# Designing a minibinder against CheW

The target is the bacterial purine-binding chemotaxis protein CheW.

Target sequence: MQYLTFHLAGEEYAIGILQVKEIIEYDALTKVPMTPPWIRGVLNLRGSVVPVIDLAVKFGQPESPVGKRTCIVIVGVDLGGERTVMGVVADAVSQVMELPPEEITAPPAFGTKIRTDFLKGMGKAGKKFVLILDTDRVLSADELQVVASLQETTEPNRRPGADVSTQNREQGR

Starting binder: SRRDLFAPTDNGRKMLRAYIYYAHYREEGLSYDEIAEKVMKKFGISKKEFKQIAEAYEELENQ

This is the structural model for those sequences.
């Protein structure tokens, strides 16, 4: 199984590559009031509202500063039998690697900064370990509903968005 | 040379993004030529660069 690795707040994480939809450059996010602090904000991805989460904050760590290599990893998740997407902040993406099952171990009982029930396991990468995320376990069903509700608050029938002059700028380019 | 392909540069990040699309199209069962057309157009990469992505993917699949 191939994995994308990335850094966040001094730890290295891995997500199965087929759960990753794309990687985009970090840009300013729209902060949404009354959301949990681990929702860093929302962004517009090709007309869809995509909530962006900060796993470091969710795990009780400070928000990492935005740097030149900061990006958002767009991941697919299942919610009640429907596919949705969310963004995950990364300080930097690192590499793609193969992790055979024999190179994946159970998380240790101690010594991690995150809850081990959010992990599929640990993969060995040279002299270091990567934390393999289970994207289906990182957010509870109630937390996934918060993510989904932010995506449902778009205004899909806005009249100004159908302006002919805006569409003309996209024609023939 | 995956380290060089996905180096922490603007081009290496573009190549990694293209690799992600390649992996998904491979899982969907698209042919090599169908994937090449889609990925090269989307990311503005050369035929040589696309071949490097495809070879990196197949190498990892065979480990």
């Amino acid at each position: 199984m191939q994995y994308l690795t990335f850094h966040l707040a001094g730890e290295e994480y891995a997500i199965g590559i087929l759960q990753v939809k794309e990687i985009i450059e970090y840009d300013a996010l729209t902060k949404v009031p009354m959301t949990p602090p681990w929702i860093r904000g929302v962004l517009n991805l090709r007309g869809s509202v995509v909530p962006v989460i900060d796993l470091a904050v969710k795990f009780g760590q400070p928000e990492s500063p935005v740097g030149k290599r900061t990006c958002i990893v767009i991941v697919g998740v299942d919610l009640g039998g429907e596919r949705t997407v969310m963004g995950v902040v990364a300080d930097a993406v690192s590499q793609v690697m193969e992790l055979p099952p024999e190179e994946i171990t159970a998380p240790p009982a101690f010594g991690t900064k995150i809850r081990t029930d959010f992990l599929k396991g640990m993969g060995k990468a040279g002299k270091k370990f990567v934390l393999i995320l289970d994207t289906d376990r990182v957010l509870s069903a109630d937390e996934l509903q918060v993510v989904a509700s932010l995506q449902e608050t778009t205004e899909p029938n806005r009249r100004p968005g159908a302006d002919v002059s805006t569409q003309n700028r996209e024609q023939g380019r | 040379s995956r380290r060089d392909l996905f180096a922490p540069t603007d081009n290496g990040r573009k190549m990694l993004r293209a690799y992600i699309y390649y992996a998904h199209y491979r899982e969907e069962g698209l042919s090599y030529d169908e994937i090449a057309e889609k990925v090269m157009k989307k990311f503005g990469i050369s035929k040589k660069e696309f071949k490097q992505i495809a070879e990196a993917y197949e190498e990892l699949e065979n480990q």

All structures and binding effects here come from a prediction model, so they are plausible estimates rather than measurements.

## 1. Glu27Val/Leu60Gln

What happens when the binder trades a charge for a hydrocarbon and a hydrocarbon for an amide?

Result: Predicted affinity decreases. Originally, Glu27 in helix 2 rests on the target's Leu18, and Leu60 in helix 4 on its Gln2 and Val96. The mutant has no reliable pose, and either substitution could be responsible.

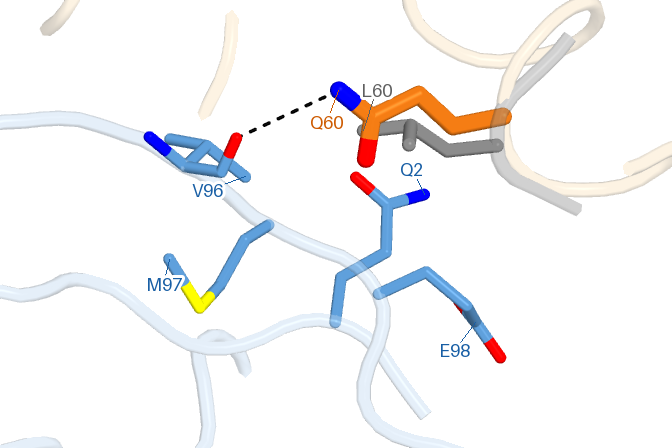
Leu60Gln near the target's Gln2 and Val96, with the old side chain gray, the new one orange and target residues blue. Dashes in these pictures mark polar contacts in a single prediction; the description keeps to bonds found in a majority of the models.

## 2. Phe6Tyr/Leu16Arg

How do an added hydroxyl and a positive charge fare?

Result: The mutant scores far below the working design. Phe6 in helix 1 touches the target's Val96, while Leu16 in helix 2 sits against its Leu4, Ile23 and Val93. Arginine probably suits that hydrophobic patch poorly, but Tyr6 may contribute, and the pose is uncertain.

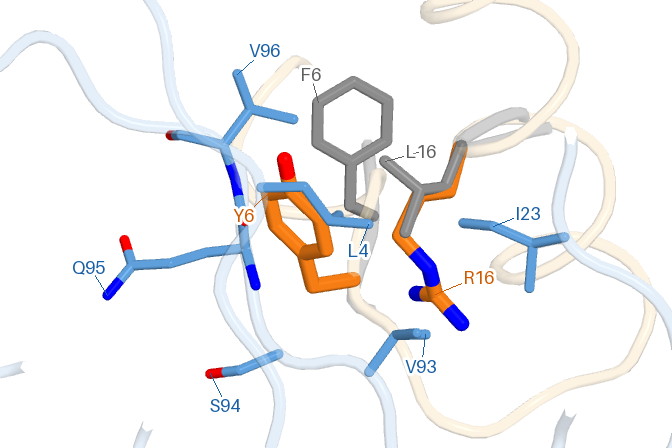
Leu16Arg/Phe6Tyr overlaid on the earlier pose, near the target's Leu4, Ile23, Val93 and Val96.

## 3. Tyr19Glu/Gln63Arg

Does the binder benefit from two new charges?

Result: Predicted affinity decreases sharply, with no dependable pose. Tyr19 in helix 2 hydrogen-bonds to the target's Gln2 and covers its Ile17 and Val96, whereas the terminal Gln63 only grazes its Glu98. Losing the ring is the likelier cause, though it is not isolated.

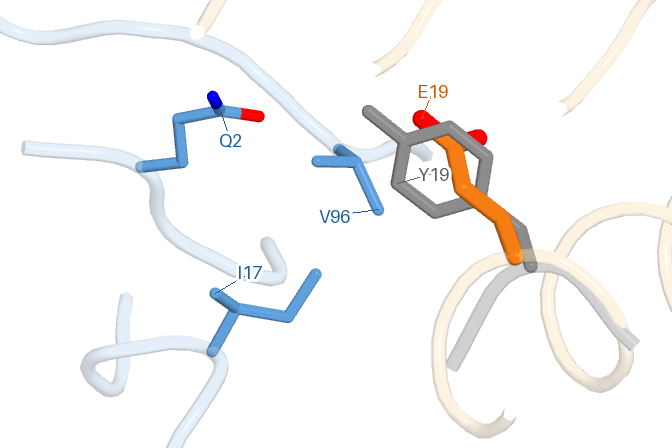
Tyr19Glu beside the target's Gln2, Ile17 and Val96.

## 4. Glu61Leu

Can leucine replace this helix 4 glutamate?

Result: This mutant falls far below the working design and cannot be placed confidently. Glu61 hydrogen-bonds to the target's Gln2 but lies near its like-charged Glu98. Leucine's side chain can neither repel nor hydrogen-bond, so the bond seems to matter more than the repulsion.

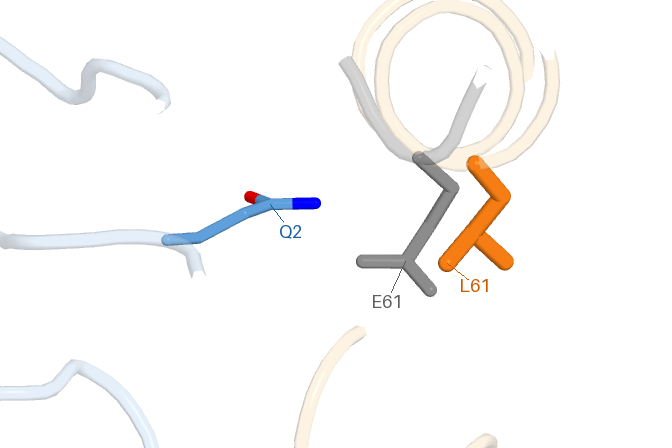
Glu61Leu overlaid on the earlier pose, beside the target's Gln2.

## 5. Leu16Glu

What does a negative charge do at binder position 16?

Result: A large decrease in predicted affinity follows, and the pose becomes unreliable. The target's Leu4, Ile23 and Val93 offer a carboxylate no side-chain partner, so burying it in leucine's place would presumably shed water without compensation.

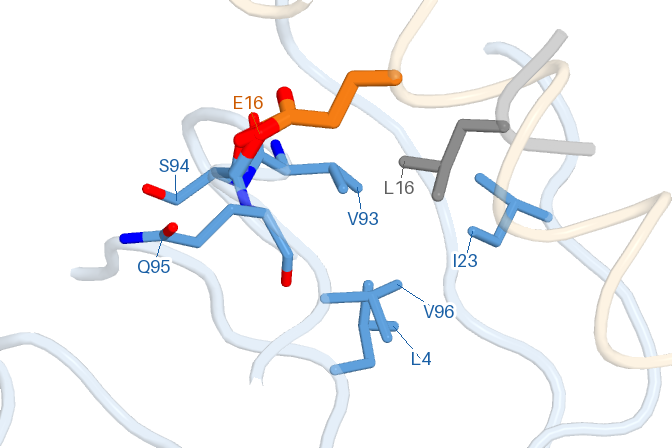
Leu16Glu facing the target's Leu4, Ile23 and Val93.

## 6. Leu16Lys/His24Asn

What about lysine there, with asparagine farther along helix 2?

Result: The pair scores far below the working design, without a trustworthy pose. His24 leans on the target's Leu18 and hydrogen-bonds to its Val20 backbone. Asparagine could preserve that bond, so suspicion falls mainly on the charge replacing Leu16.

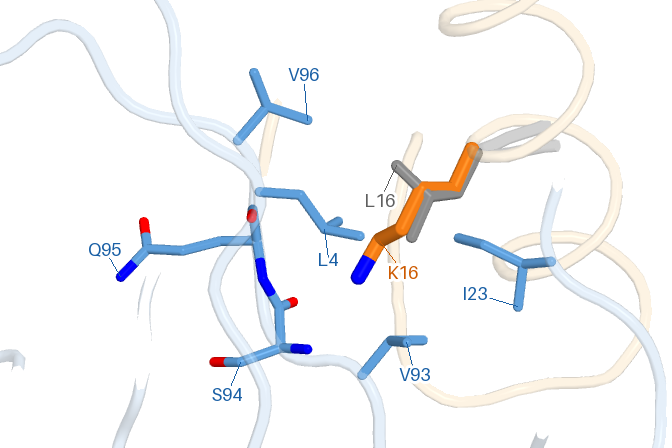
Leu16Lys overlaid on the earlier pose, near the target's Leu4, Ile23 and Val93.

## 7. Tyr57Lys

Can lysine stand in for this helix 4 tyrosine?

Result: Predicted affinity decreases. Tyr57 lies against the target's Gln2 and makes a backbone hydrogen bond to it. Flexible lysine may support Gln2 less well than a flat ring, although no clear pose confirms this.

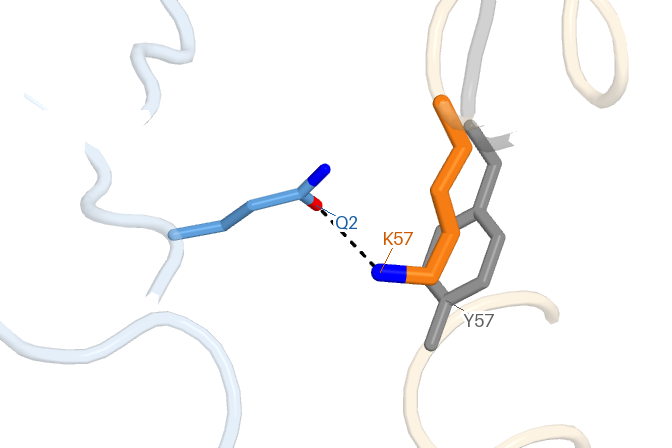
Tyr57Lys beside the target's Gln2.

## 8. Phe6His/Tyr19Leu

How does the binder respond to two smaller side chains?

Result: The mutant ranks far below the working design, and its placement is uncertain. Leu19 lacks tyrosine's hydroxyl for the target's Gln2, and His6 offers its Val96 a more polar ring. Either loss could matter.

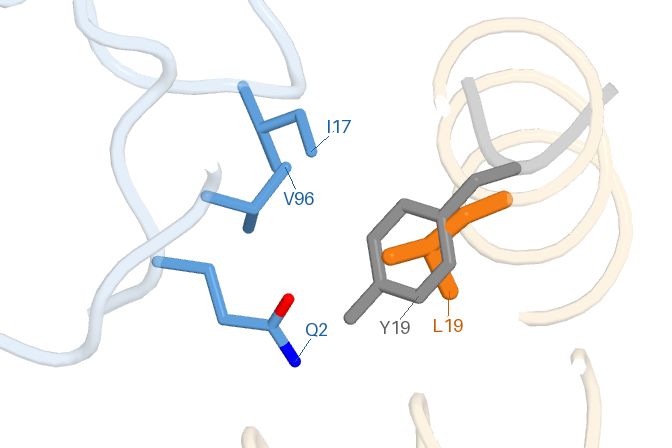
Tyr19Leu overlaid on the earlier pose, near the target's Gln2, Ile17 and Val96.

## 9. Ile20Thr

Will another branched side chain serve in helix 2?

Result: Predicted affinity decreases, with no settled pose. Ile20 nestles against the target's Ile17 and Val20. Threonine is smaller and more polar, and probably fills this hydrophobic space less well.

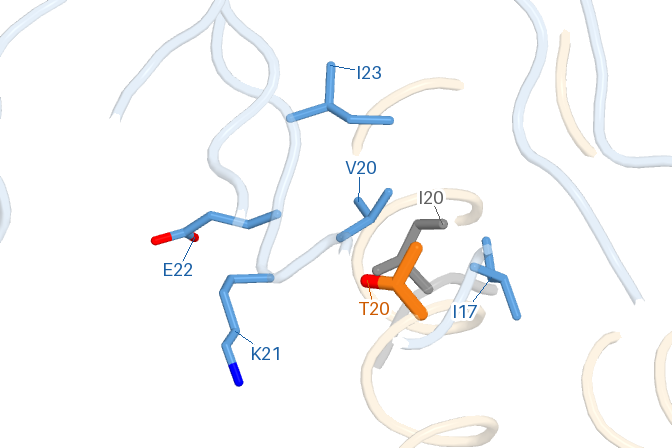
Ile20Thr near the target's Ile17 and Val20.

## 10. Pro8Asp

What follows from an acid in the loop before helix 2?

Result: Predicted affinity increases greatly, and this mutant becomes the working design. Pro8 only brushes the target's Arg69, itself in a loop. Asp8 lies against it and forms a salt bridge, which likely explains the gain: this charge has a partner.

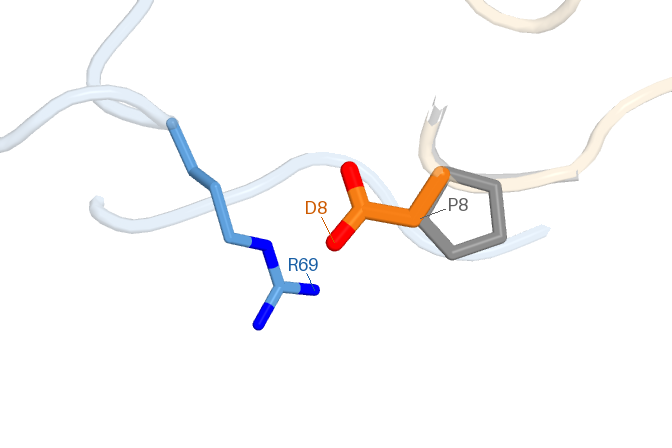
Pro8Asp beside the target's Arg69.

## 11. Arg17Phe/Leu60Met

How do hydrophobic replacements in helices 2 and 4 fare together?

Result: They score far below the working design. Phe17 keeps Arg17's contact with the target's Ile23 but loses the hydrogen bond to its backbone. Met60 retains Leu60's contacts with the target's Gln2, Val96 and Met97, adding Glu98. Elsewhere, binder Tyr19 leaves the target's Ile17, while binder His24 and Tyr57 gain hydrogen bonds. These mixed changes single out neither substitution.

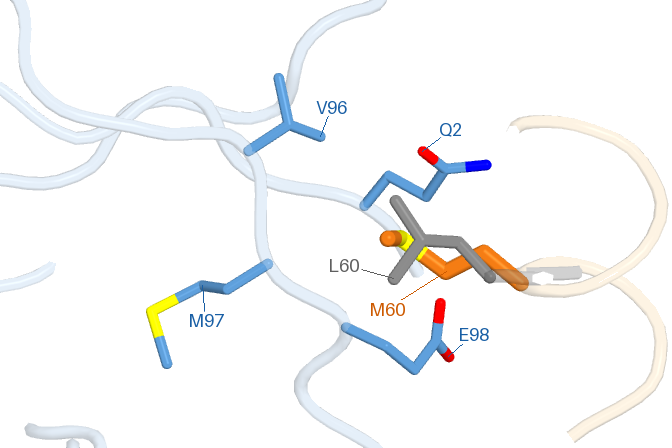
Leu60Met near the target's Gln2, Val96, Met97 and Glu98.

## 12. Lys42Arg/Leu60Met

What if Met60 comes with a helix 3 substitution instead?

Result: Predicted affinity decreases. Lys42 sits near the target's like-charged Arg46, whereas Arg42 makes no consistent contact. Met60 touches the same residues as leucine. The contacts do not explain the loss, though both Met60 mutants fare worse.

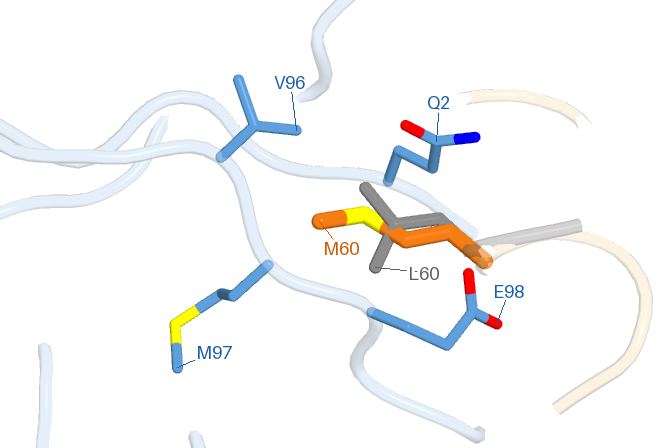
Leu60Met beside the target's Gln2, Val96 and Met97.

## 13. His24Asn

What does this asparagine do alone?

Result: Predicted affinity is essentially unchanged, and the working design keeps His24. Asn24 preserves the hydrogen bond to the target's Val20 backbone and touches its Lys21 instead of Leu18. Binder Tyr57 also gains a backbone hydrogen bond to the target's Gln2. The histidine ring appears dispensable.

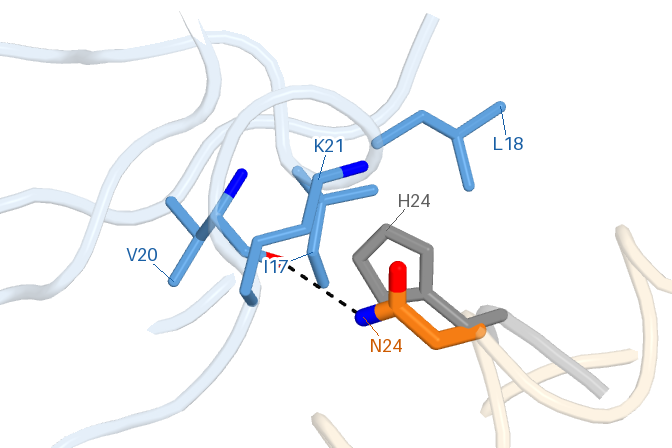
His24Asn near the target's Leu18, Val20 and Lys21.

## 14. Arg17Phe/His24Asn

And if phenylalanine at 17 accompanies it?

Result: The mutant scores above the working design, and both substitutions are carried forward. Phe17 gives up arginine's hydrogen bond but now spreads across the target's Ile23, Ile24, Glu25 and Cys71. Asn24 keeps its bond to the target's Val20, while binder Leu16 loses contact with Ile23.

Since Asn24 alone is neutral, the ring's broader packing plausibly supplies the gain. Context seems important: alongside His24 and Met60, Phe17 reaches only the target's Ile23.

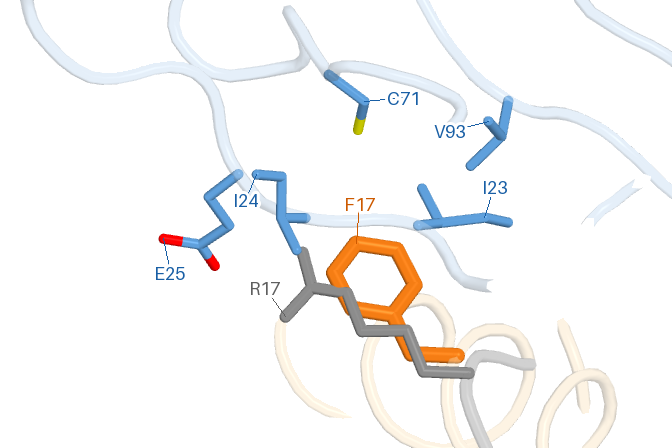
Arg17Phe by the target's Ile23, Ile24, Glu25 and Cys71.

## 15. Leu16Lys/Glu27Ala

How does this binder take a lysine and an alanine in helix 2?

Result: Predicted affinity decreases steeply, leaving no credible pose. Lysine brings charge to where Leu16 meets the target's Leu4 and Val93, and alanine shortens the side chain facing its Leu18. Their effects are not separated here.

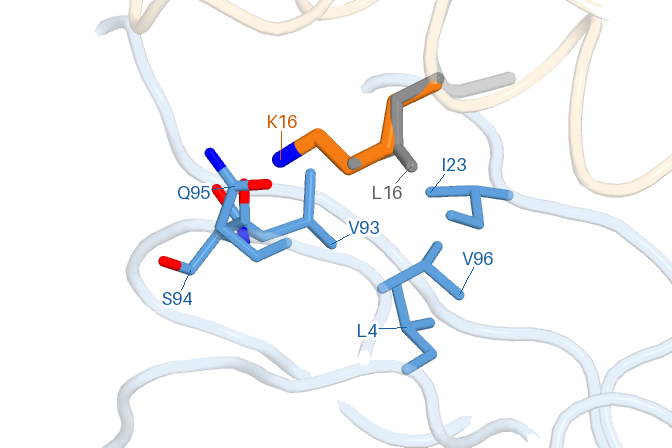
Leu16Lys overlaid on the earlier pose, facing the target's Leu4 and Val93.

## 16. Leu60Phe

Does an aromatic ring suit binder position 60?

Result: The mutant lands far below the working design, with an uncertain pose. Leu60 fits against the target's Gln2, Val96 and Met97. Phenylalanine is also hydrophobic but bulkier, so shape probably matters here.

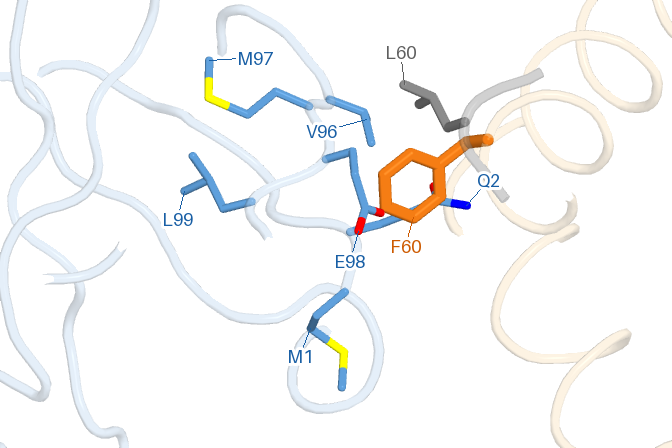
Leu60Phe near the target's Gln2, Val96 and Met97.

## 17. Ile20Ala/Glu27Ala

What do two alanines do in helix 2?

Result: Predicted affinity decreases greatly. Ile20 contacts the target's Ile17, Val20 and Ile23; Ala20 scarcely reaches the first two, and the binder shifts. Ala27 still touches the target's Leu18. Lost bulk at 20 is the likelier cause, consistent with Ile20Thr, though Ala27 may contribute.

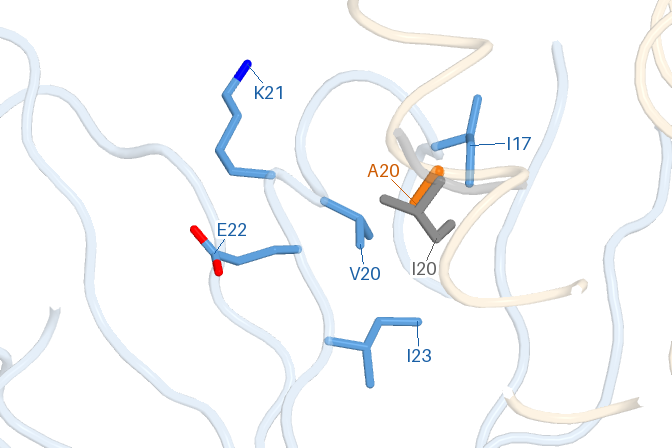
Ile20Ala near the target's Ile17, Val20 and Ile23.

## 18. Leu16Lys

What does this lysine do alone?

Result: It scores far below the working design and yields no reliable pose. The single substitution suffices, presumably because the target's Leu4 and Val93 cannot compensate for a buried charge.

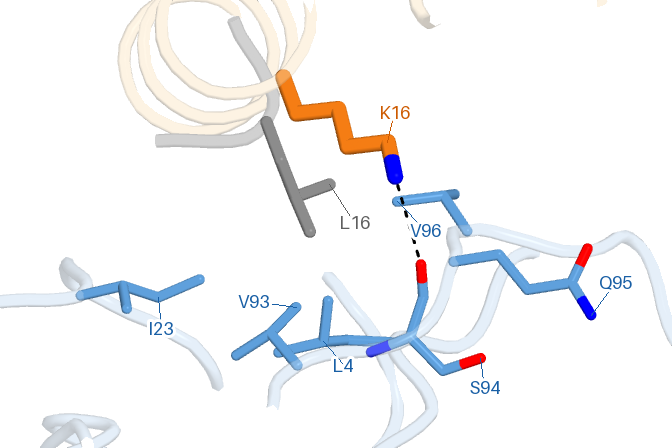
Leu16Lys facing the target's Leu4 and Val93.

## What CheW wants from a binder

The best design carries Pro8Asp/Arg17Phe/His24Asn. It scores far above the start, and its interface is predicted with confidence.

Final binder: SRRDLFADTDNGRKMLFAYIYYANYREEGLSYDEIAEKVMKKFGISKKEFKQIAEAYEELENQ

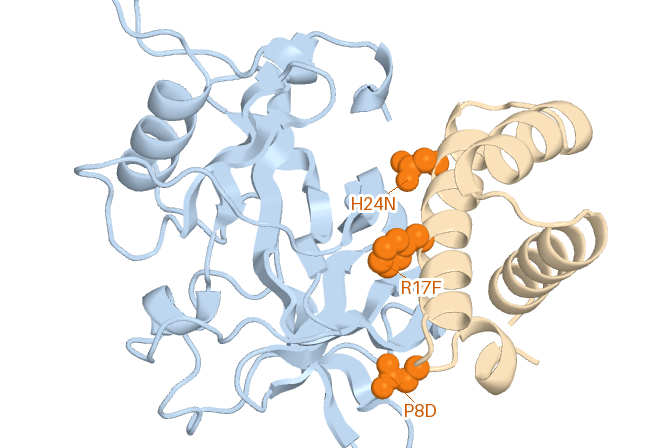
The final complex, with the target pale blue, the binder pale orange and substituted side chains as orange spheres.

The predictions favor a hydrophobic face on helix 2: Leu16 against the target's Leu4 and Val93, Ile20 against its Ile17, Val20 and Ile23, and Phe17, when paired with Asn24, across its Ile23 to Glu25 and Cys71. Binder position 24 accepts histidine or asparagine, each hydrogen-bonding to the target's Val20 backbone.

Around the target's Gln2, they favor hydrogen bonds from Tyr19 and Glu61 and packing from Tyr57 and Leu60. Charges do well where they have partners, above all Asp8 opposite the target's Arg69. The final model also pairs binder Arg13 and Tyr21 with the target's Glu25 and Glu22, respectively, though neither position is tested.

The predictions disfavor charge at binder position 16, smaller side chains at 20, lysine at 57, phenylalanine at 60 and leucine at 61. Replacing Tyr19 or Leu60 in other ways also looks risky, but that evidence comes only from double mutants.